Mutating a nanobody against monooxygenase ycnE

Target, monooxygenase ycnE from Enterobacterales: MSEVRIVATLIAKPEHKAAIHSAVERVVEPSRQEMGNIQYDLHEEIGHKGTYVFFEVWASQEAVDRHNNTVHFQNFVKEVEGKLETLDIKVLHQIA

Starting nanobody, numbered sequentially along the chain: EVQLVESGGGLVQAGGSLRLSCVASGITISNDIMAWYRQPPGNERDWVATIIIEATFYADSVKGRFTVSRDNAKNTLYLQMNSLEPEDTATYYCWDENYAIWGQGTLVTVSS

Backbone model:
């Protein structure tokens, strides 16, 4: 079994913080409802308003591929395009 | 065998342009989340650009100068680099999130 773990960091442009906050909140529950989602948790970095971090665990790469093609994820991508200062996505395997 | 192979690097004068290619084999990249990263000499790998479906995202340091694109018929990711600066000197890596694989890298050297 090949669980896929993802840490995604989004830093909103200062003028877009409210829009990004709404977008990142909105994508959470639909993502949690997907088959193969084990964890989908949104965080805002303490002391850095507008910096968001997702902790995600998916049952398989196929589940990630399906997630990336959902309407809710594609709407999320459209909502955040052009409004981020930083986008960093790390795909991880657990080693301890 | 799944591979990403970058090409198009080289020596270029400041103000010049290069187009990098990342050819995928053993996979079809048409809807993958893909990115370019770069590693300047003696430094850590830095994010440059990401493409998700048709949406593109850029680091502030390259905005307006670099463009990421994908040609599905050629199974190839591109990075068009314009108005190059010496600070853009780095090894550039292609990344496919869906397969969690890196290319081998292509060196770009920008002379002043």
């Amino acid at each position: 079994m090949s669980e896929v773990r993802i840490v995604a960091t989004l830093i909103a442009k200062p003028e877009h913080k409210a829009a990004i906050h709404s977008a990142v909140e909105r994508v959470v529950e639909p993502s949690r409802q997907e088959m193969g989602n084990i964890q989908y948790d949104l965080h805002e970095e303490i002391g850095h308003k507008g910096t968001y971090v997702f902790f995600e665990v998916w049952a398989s790469q196929e589940a990630v591929d399906r997630h990336n093609n959902t309407v809710h994820f594609q709407n999320f991508v459209k909502e955040v395009e052009g409004k981020l200062e930083t986008l960093d996505i790390k795909v991880l395997h657990q080693i301890a | 065998e799944v591979q990403l192979v970058e090409s198009g690097g080289g020596l270029v004068q400041a103000g010049g342009s290069l187009r990098l290619s990342c050819v995928a084999s053993g996979i079809t990249i048409s809807n993958d989340i893909m990115a370019w990263y770069r590693q300047p000499p003696g430094n850590e790998r830095d994010w440059v650009a990401t493409i998700i479906i048709e949406a593109t995202f850029y680091a502030d340091s390259v905005k307006g100068r670099f463009t990421v694109s994908r040609d599905n018929a050629k199974n190839t990711l591109y990075l068009q680099m314009n108005s190059l600066e010496p600070e853009d000197t780095a090894t550039y890596y292609c990344w496919d999130e869906n397969y969690a694989i890196w290319g081998q890298g292509t060196l770009v050297t920008v002379s002043s």

All structures and binding effects described here were predicted by computation, and none was measured.

Variant 1. N31S and A55I were made together. The binder's Asn31, in CDR1, had only grazed the target's Asn69, while Ala55, in CDR2, had rested against the target's Glu81. With this pair, the binder was predicted to end up binding far worse, and the starting design remained the incumbent, the best design so far. No reliable model of the complex emerged. A bulky, branched isoleucine may have crowded Glu81, but the two mutations could not be judged separately.

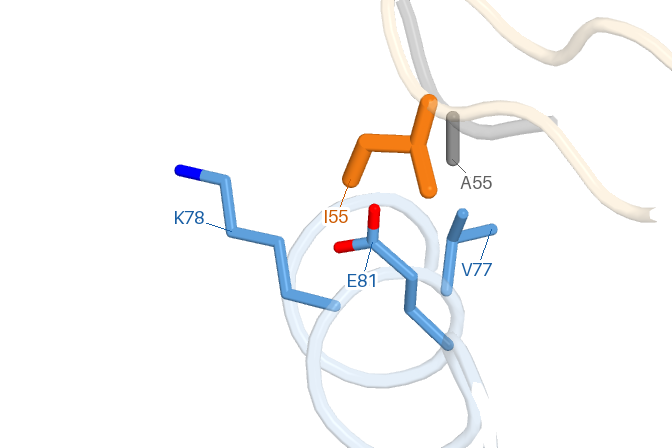
A55I beside target Val77, Lys78 and Glu81, with the old side chain gray, the new one orange and target residues blue, as in all close-ups. The close-ups each come from a single predicted structure, whose polar contacts are dashed; the text goes by what most predictions agree on, which may be fewer bonds.

Variant 2. F57M was combined with N98Q. The binder's Phe57, in CDR2, had lain against target Val77, Val80, Glu81, Leu84 and Leu87, a largely hydrophobic patch spanning helix, loop and strand. Asn98, in CDR3, had formed a backbone hydrogen bond to target Gln61 and a hydrogen bond to Asp65. Next to the incumbent, this variant was predicted to bind worse and was dropped. Gln98 kept those bonds, and binder Glu97 gained one to target Asn68, but Met57 reached only Val80 and Glu81. Poorer coverage of the patch was the likelier cause, although neither mutation was tested alone.

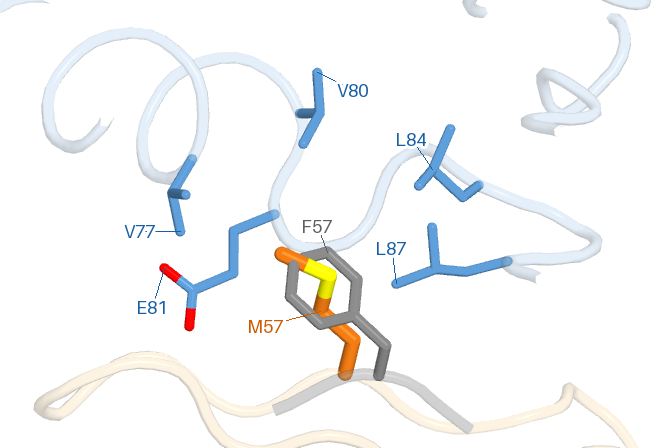
F57M among target Val77, Val80, Glu81, Leu84 and Leu87.

Variant 3. I52V removed one carbon from a CDR2 side chain that had leaned on Phe73 and Val77 in a target helix. The variant's predicted affinity sank far below the incumbent's. No dependable binding position was found, so there were no new contacts to inspect. The size of the effect suggested that isoleucine's extra reach mattered here.

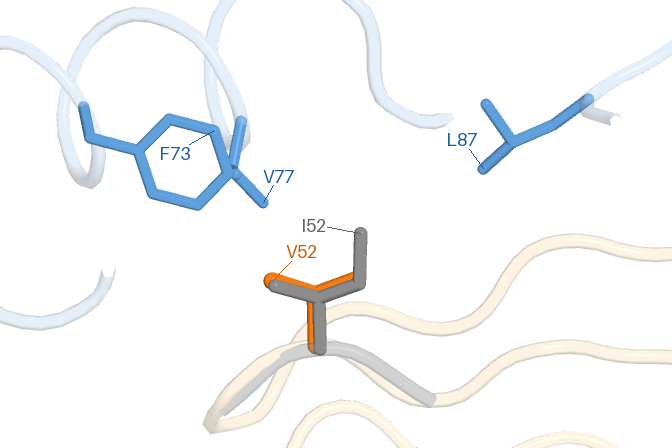
I52V near target Phe73, Val77 and Leu87.

Variant 4. I33F placed an aromatic ring in CDR1, where isoleucine had touched the target's Phe73. With this mutation, the binder came out binding far worse in the prediction. The complex could not be modelled with confidence. Two phenylalanine rings can interact favorably, but they need room, and the space that held isoleucine was perhaps too tight for a rigid ring.

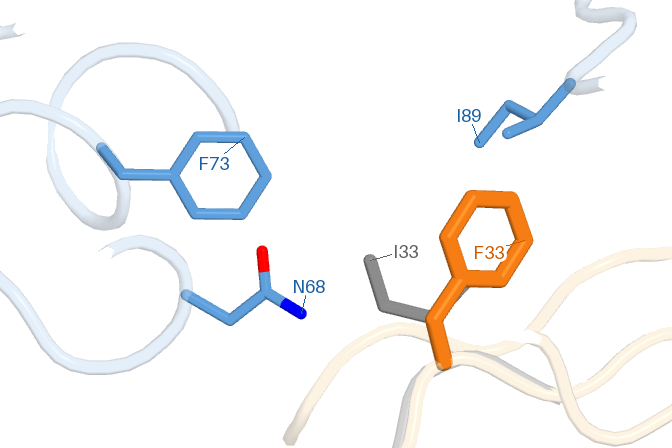
I33F, overlaid on the earlier design's pose, with target Asn68, Phe73 and Ile89.

Variant 5. F57V put a small branched side chain in place of the ring that covered the target's patch from Val77 to Leu87. Compared with the incumbent, the variant was expected to bind far worse. It had no convincing placement on the target. Valine was still hydrophobic, but it was probably too short to span the patch.

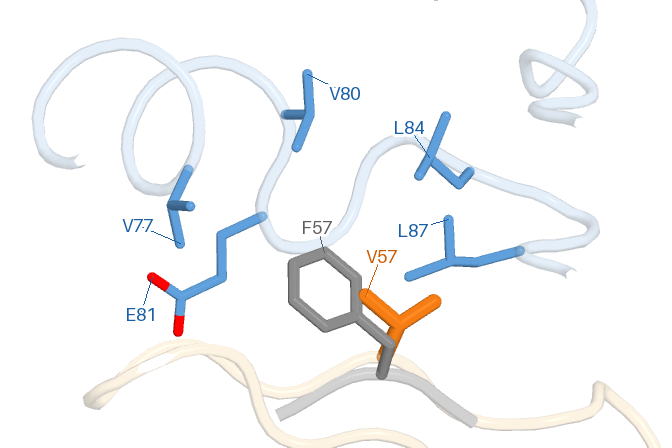
F57V facing target Val77, Val80, Glu81, Leu84 and Leu87.

Variant 6. T56H changed a CDR2 residue that had met the target's Glu81 through a backbone hydrogen bond. The computed affinity rose above the incumbent's, and T56H was carried forward. His56 kept the same bond and added no contact, so the contacts did not explain the gain. A backbone bond can survive a change of side chain, and histidine may simply have suited the loop's shape better.

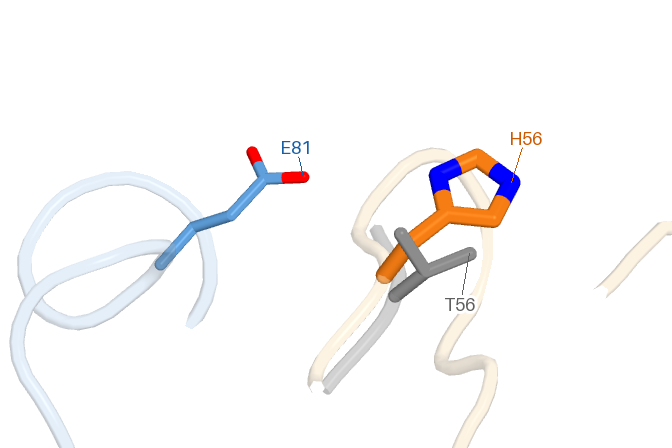
T56H next to target Glu81.

Variant 7. F57H exchanged the ring lying on the target's valines and leucines for a smaller, nitrogen-containing one. The binder was predicted to end up binding far worse. No trustworthy complex was obtained. Being aromatic was apparently not enough: histidine's nitrogens need hydrogen-bond partners, which hydrophobic side chains cannot supply.

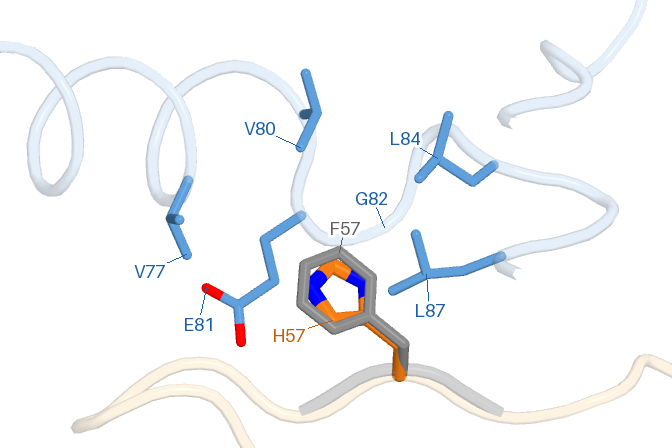
F57H, overlaid on the earlier design's pose, with target Val77, Val80, Glu81, Leu84 and Leu87.

Variant 8. H56D and F57A altered neighboring CDR2 residues, the first backbone-bonded to target Glu81 and the second covering the hydrophobic patch. Set against the incumbent, this variant was predicted to bind far worse. Its position on the target was left unresolved. Given the result with valine, alanine alone could plausibly have done this, though Asp56 also brought a negative charge near Glu81.

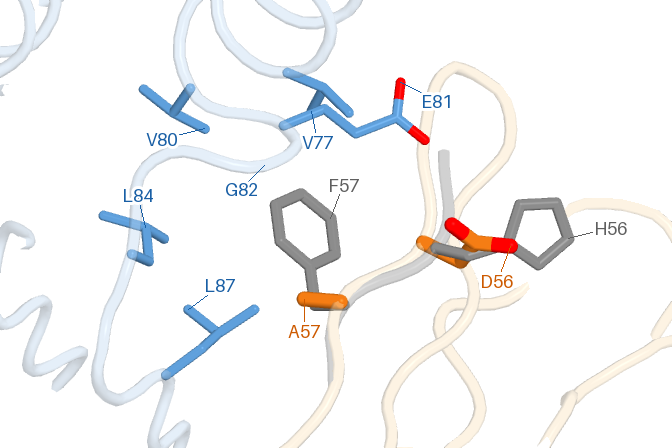
F57A and H56D, overlaid on the earlier design's pose, with target Val77, Val80, Glu81, Leu84 and Leu87.

Variant 9. T50S took a methyl group from a CDR2 residue that had pressed against Leu87 on a target strand. Predicted affinity fell below the incumbent's, and threonine was retained. Ser50 scarcely reached Leu87, and binder Trp95 lost its contact with target Val91. A new salt bridge between binder Asp60 and target Lys13 did not make up the difference. The methyl group probably helped seat the binder against the strand.

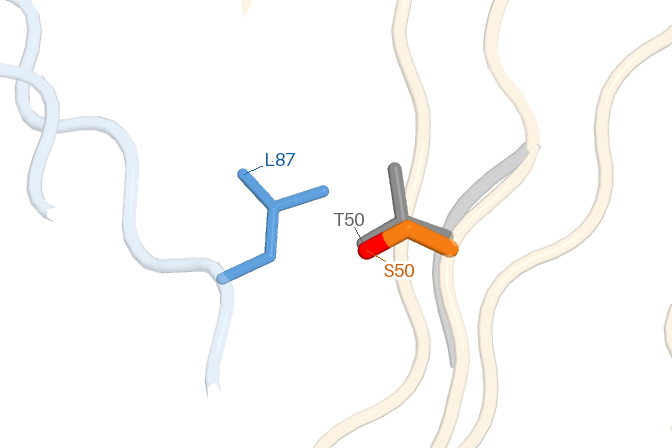
T50S beside target Leu87.

Variant 10. I53N swapped a hydrophobic CDR2 side chain, which had rested on the target's helical Gln74, for a polar one. The binder ended up with better predicted binding, and this variant, carrying T56H and I53N, became the incumbent. Asn53 only brushed target Asn68 and Gln74, while the Asp60 salt bridge to Lys13 appeared again. Asparagine may have suited these polar neighbors better than isoleucine did. The bridge may have helped too, but the previous variant showed that it did not guarantee a gain.

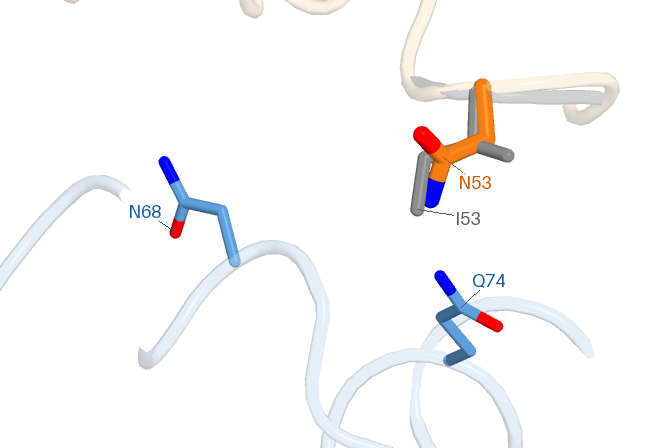
I53N near target Asn68 and Gln74.

Variant 11. A55T enlarged the small CDR2 residue that sat against target Glu81. Relative to the incumbent, the variant was modelled as binding worse and was set aside. Thr55 touched Val77 as well as Glu81, and binder Asn53 gained a hydrogen bond to target Gln74, but His56 lost its backbone bond to Glu81. The branched side chain may have nudged the loop out of place, which would also fit the earlier result with isoleucine here.

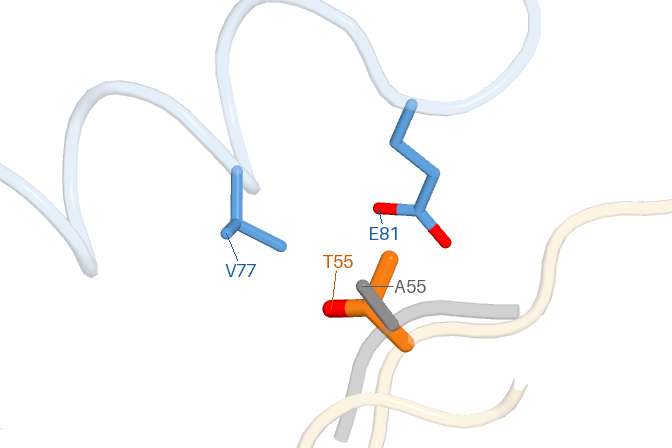
A55T beside target Val77 and Glu81.

Variant 12. I52V was tried again, now in an incumbent whose Ile52 contacted target Val77. Its computed affinity dropped far below the incumbent's. This time the model gave contacts, with Val52 touching both Phe73 and Val77, and these did not account for the loss. Still, the same result in two backgrounds strengthened the case for isoleucine, which may have filled the space more snugly.

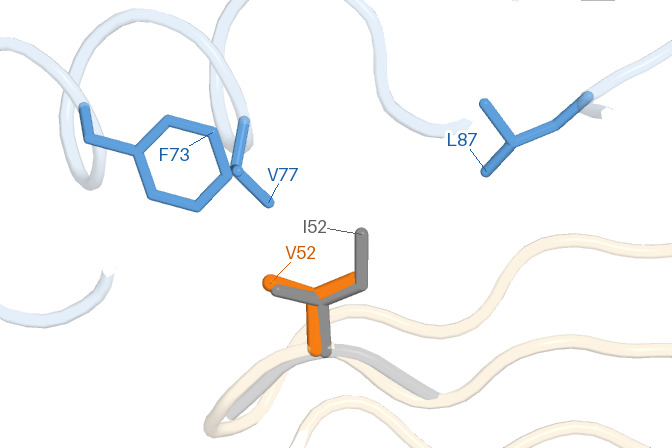
I52V with target Phe73, Val77 and Leu87.

Variant 13. F57W came with N98L. Phe57 had covered the target's hydrophobic patch, and Asn98 had hydrogen-bonded to target Gln61 and Asp65. With both mutations, the binder was predicted to bind worse, and neither was kept. Trp57 covered the same patch and added a hydrogen bond to the backbone of Val80. Leu98 kept the backbone bond to Gln61 and lay against Gln61, Val64 and Asp65, but could not hydrogen-bond to Asp65. Elsewhere, binder Tyr99 reached Gln61, while the Asp60 salt bridge and Glu97's contact with target Val91 disappeared. Either the larger ring or the lost polar partner for Asp65 could have been responsible.

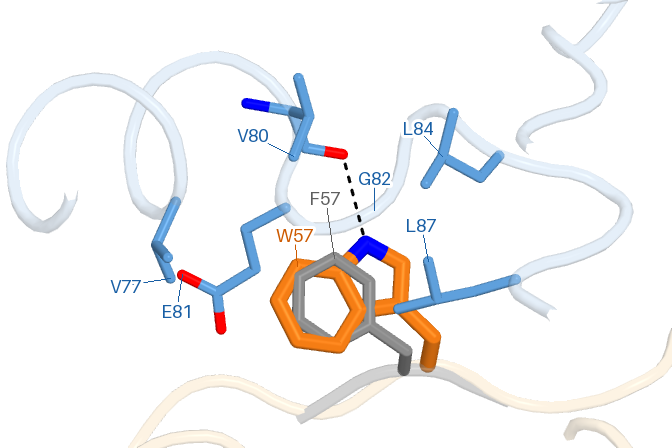
F57W among target Val77, Val80, Glu81, Leu84 and Leu87.

Variant 14. E54D and N98S each shortened a side chain. Glu54, in CDR2, had made only glancing contact with target Glu81, and Asn98 had bonded to Gln61 and Asp65. Next to the incumbent, this variant was predicted to bind better, and both mutations were carried forward. Asp54 remained at the fringe of Glu81. Ser98 kept a hydrogen bond to Asp65 but gave up the backbone bond to Gln61, while Glu97 left Val91 and sat near the like-charged Asp65. These contacts offered no clear reason for the gain, and neither mutation could be credited alone.

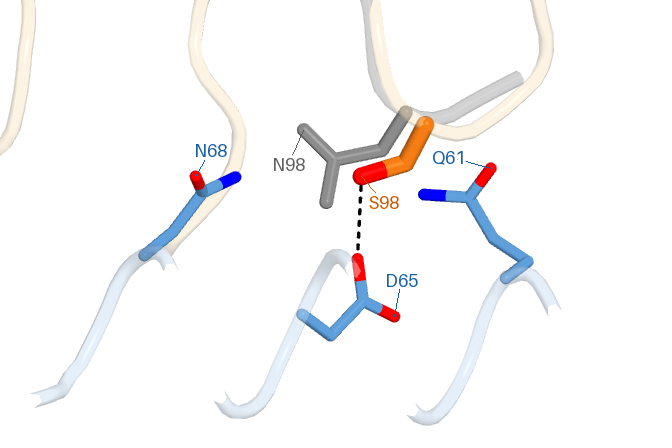
N98S near target Gln61, Asp65 and Asn68.

Variant 15. A100K introduced a long, positively charged side chain in CDR3, where alanine had sat against Val91 on a target strand. The expected affinity sank far below the incumbent's. Lys100 touched target Val4 and Val91 and hydrogen-bonded to Gln61, but binder Asp60 lost its salt bridge and lay against the target's acidic Glu85. Placing a charge among valines was probably costly, and the added bulk may have shifted the whole binder.

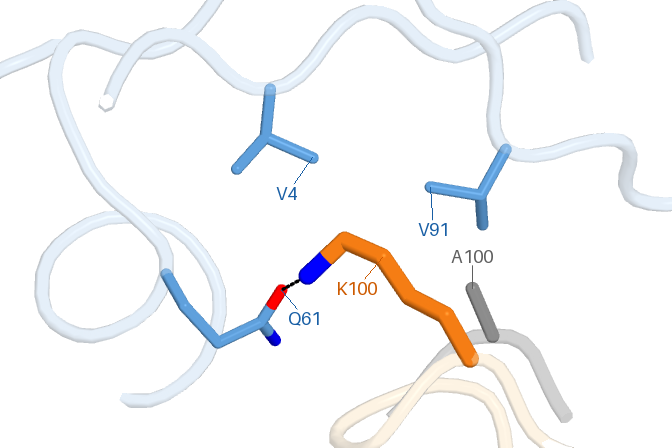
A100K with target Val4, Gln61 and Val91.

Variant 16. F57D replaced the ring on the target's Val77 to Leu87 patch with a short acidic side chain. The binder ended up with far worse predicted binding. No credible bound arrangement was found. Aspartate would likely have left the patch uncovered while bringing a negative charge close to Glu81.

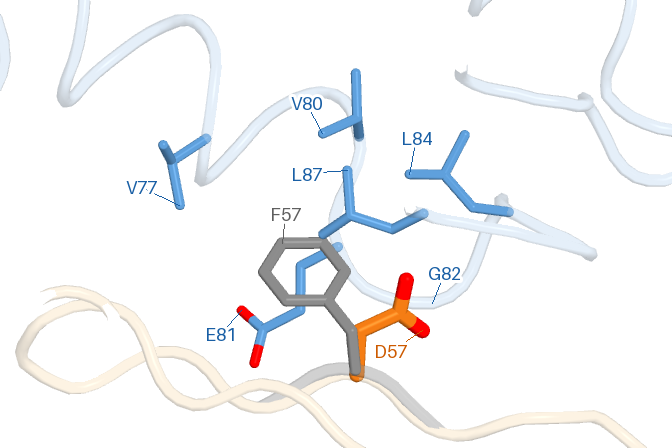
F57D, overlaid on the earlier design's pose, with target Val77, Val80, Glu81, Leu84 and Leu87.

Variant 17. F57Y added a hydroxyl group to the same ring, which had been in contact with target Val77, Val80, Glu81, Leu84 and Leu87. Against the incumbent, the variant was predicted to bind far worse. The model could not place it reliably. The hydroxyl may have lacked room or a partner at the ring's tip, whereas tryptophan's polar nitrogen had found the target's backbone.

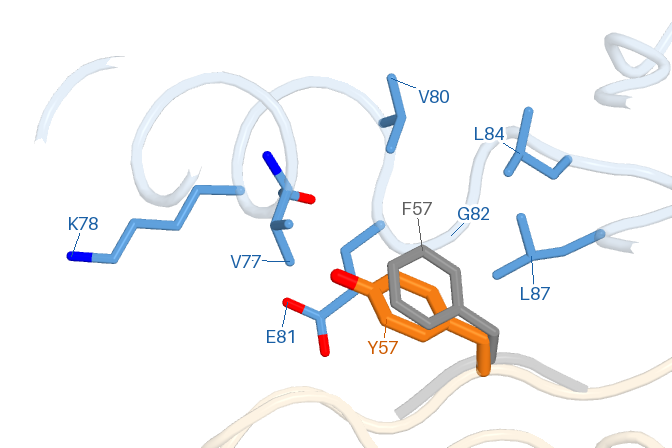
F57Y, overlaid on the earlier design's pose, with target Val77, Val80, Glu81, Gly82, Leu84 and Leu87.

The best design overall was variant 14, carrying I53N, E54D, T56H and N98S. It was predicted to bind far better than the starting nanobody, with a confidently modelled interface.

Final sequence: EVQLVESGGGLVQAGGSLRLSCVASGITISNDIMAWYRQPPGNERDWVATIINDAHFYADSVKGRFTVSRDNAKNTLYLQMNSLEPEDTATYYCWDESYAIWGQGTLVTVSS

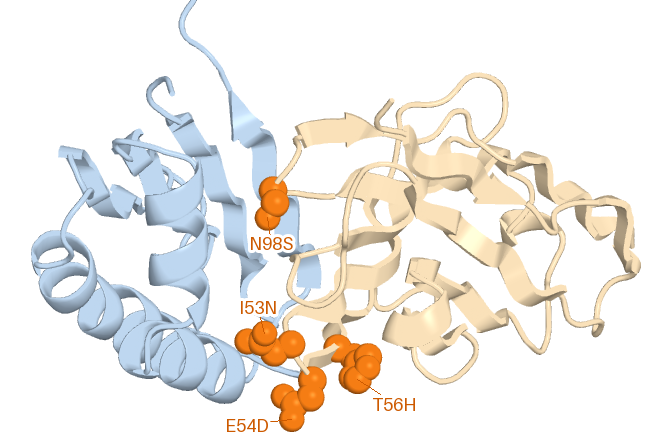
The whole final complex, with the target pale blue, the binder pale orange and side chains that differ from the start as orange spheres.

The predictions favored a binder with closely fitted, nonpolar side chains on this target's hydrophobic surface. Binder Phe57 covered target Val77, Val80, Leu84 and Leu87, and every variant that replaced it fared worse. Ile52 on Val77, Ile33 on Phe73 and Thr50 on Leu87 were each preferred to the substitute tried, as were the small Ala55 beside Glu81 and Ala100 beside Val91. Binder Trp47 and Trp95 also lay along the target's strand, on Thr86 and Leu87 and on Ile89 and Val91 respectively, but were never varied.

Around that core, the predictions favored polar residues: Asn53 near target Gln74, His56 with its backbone bond to Glu81, and, as a pair, Asp54 and Ser98, the latter bonded to Asp65. The final model also held a salt bridge from binder Asp60 to target Lys13 and hydrogen bonds from binder Tyr37 to Asp88 and Glu97 to Asn68. The changes to avoid, on these predictions, were shrinking positions 50, 52 or 57, adding bulk at 33 or 55, and putting a polar group at 57 or a long, charged side chain at 100.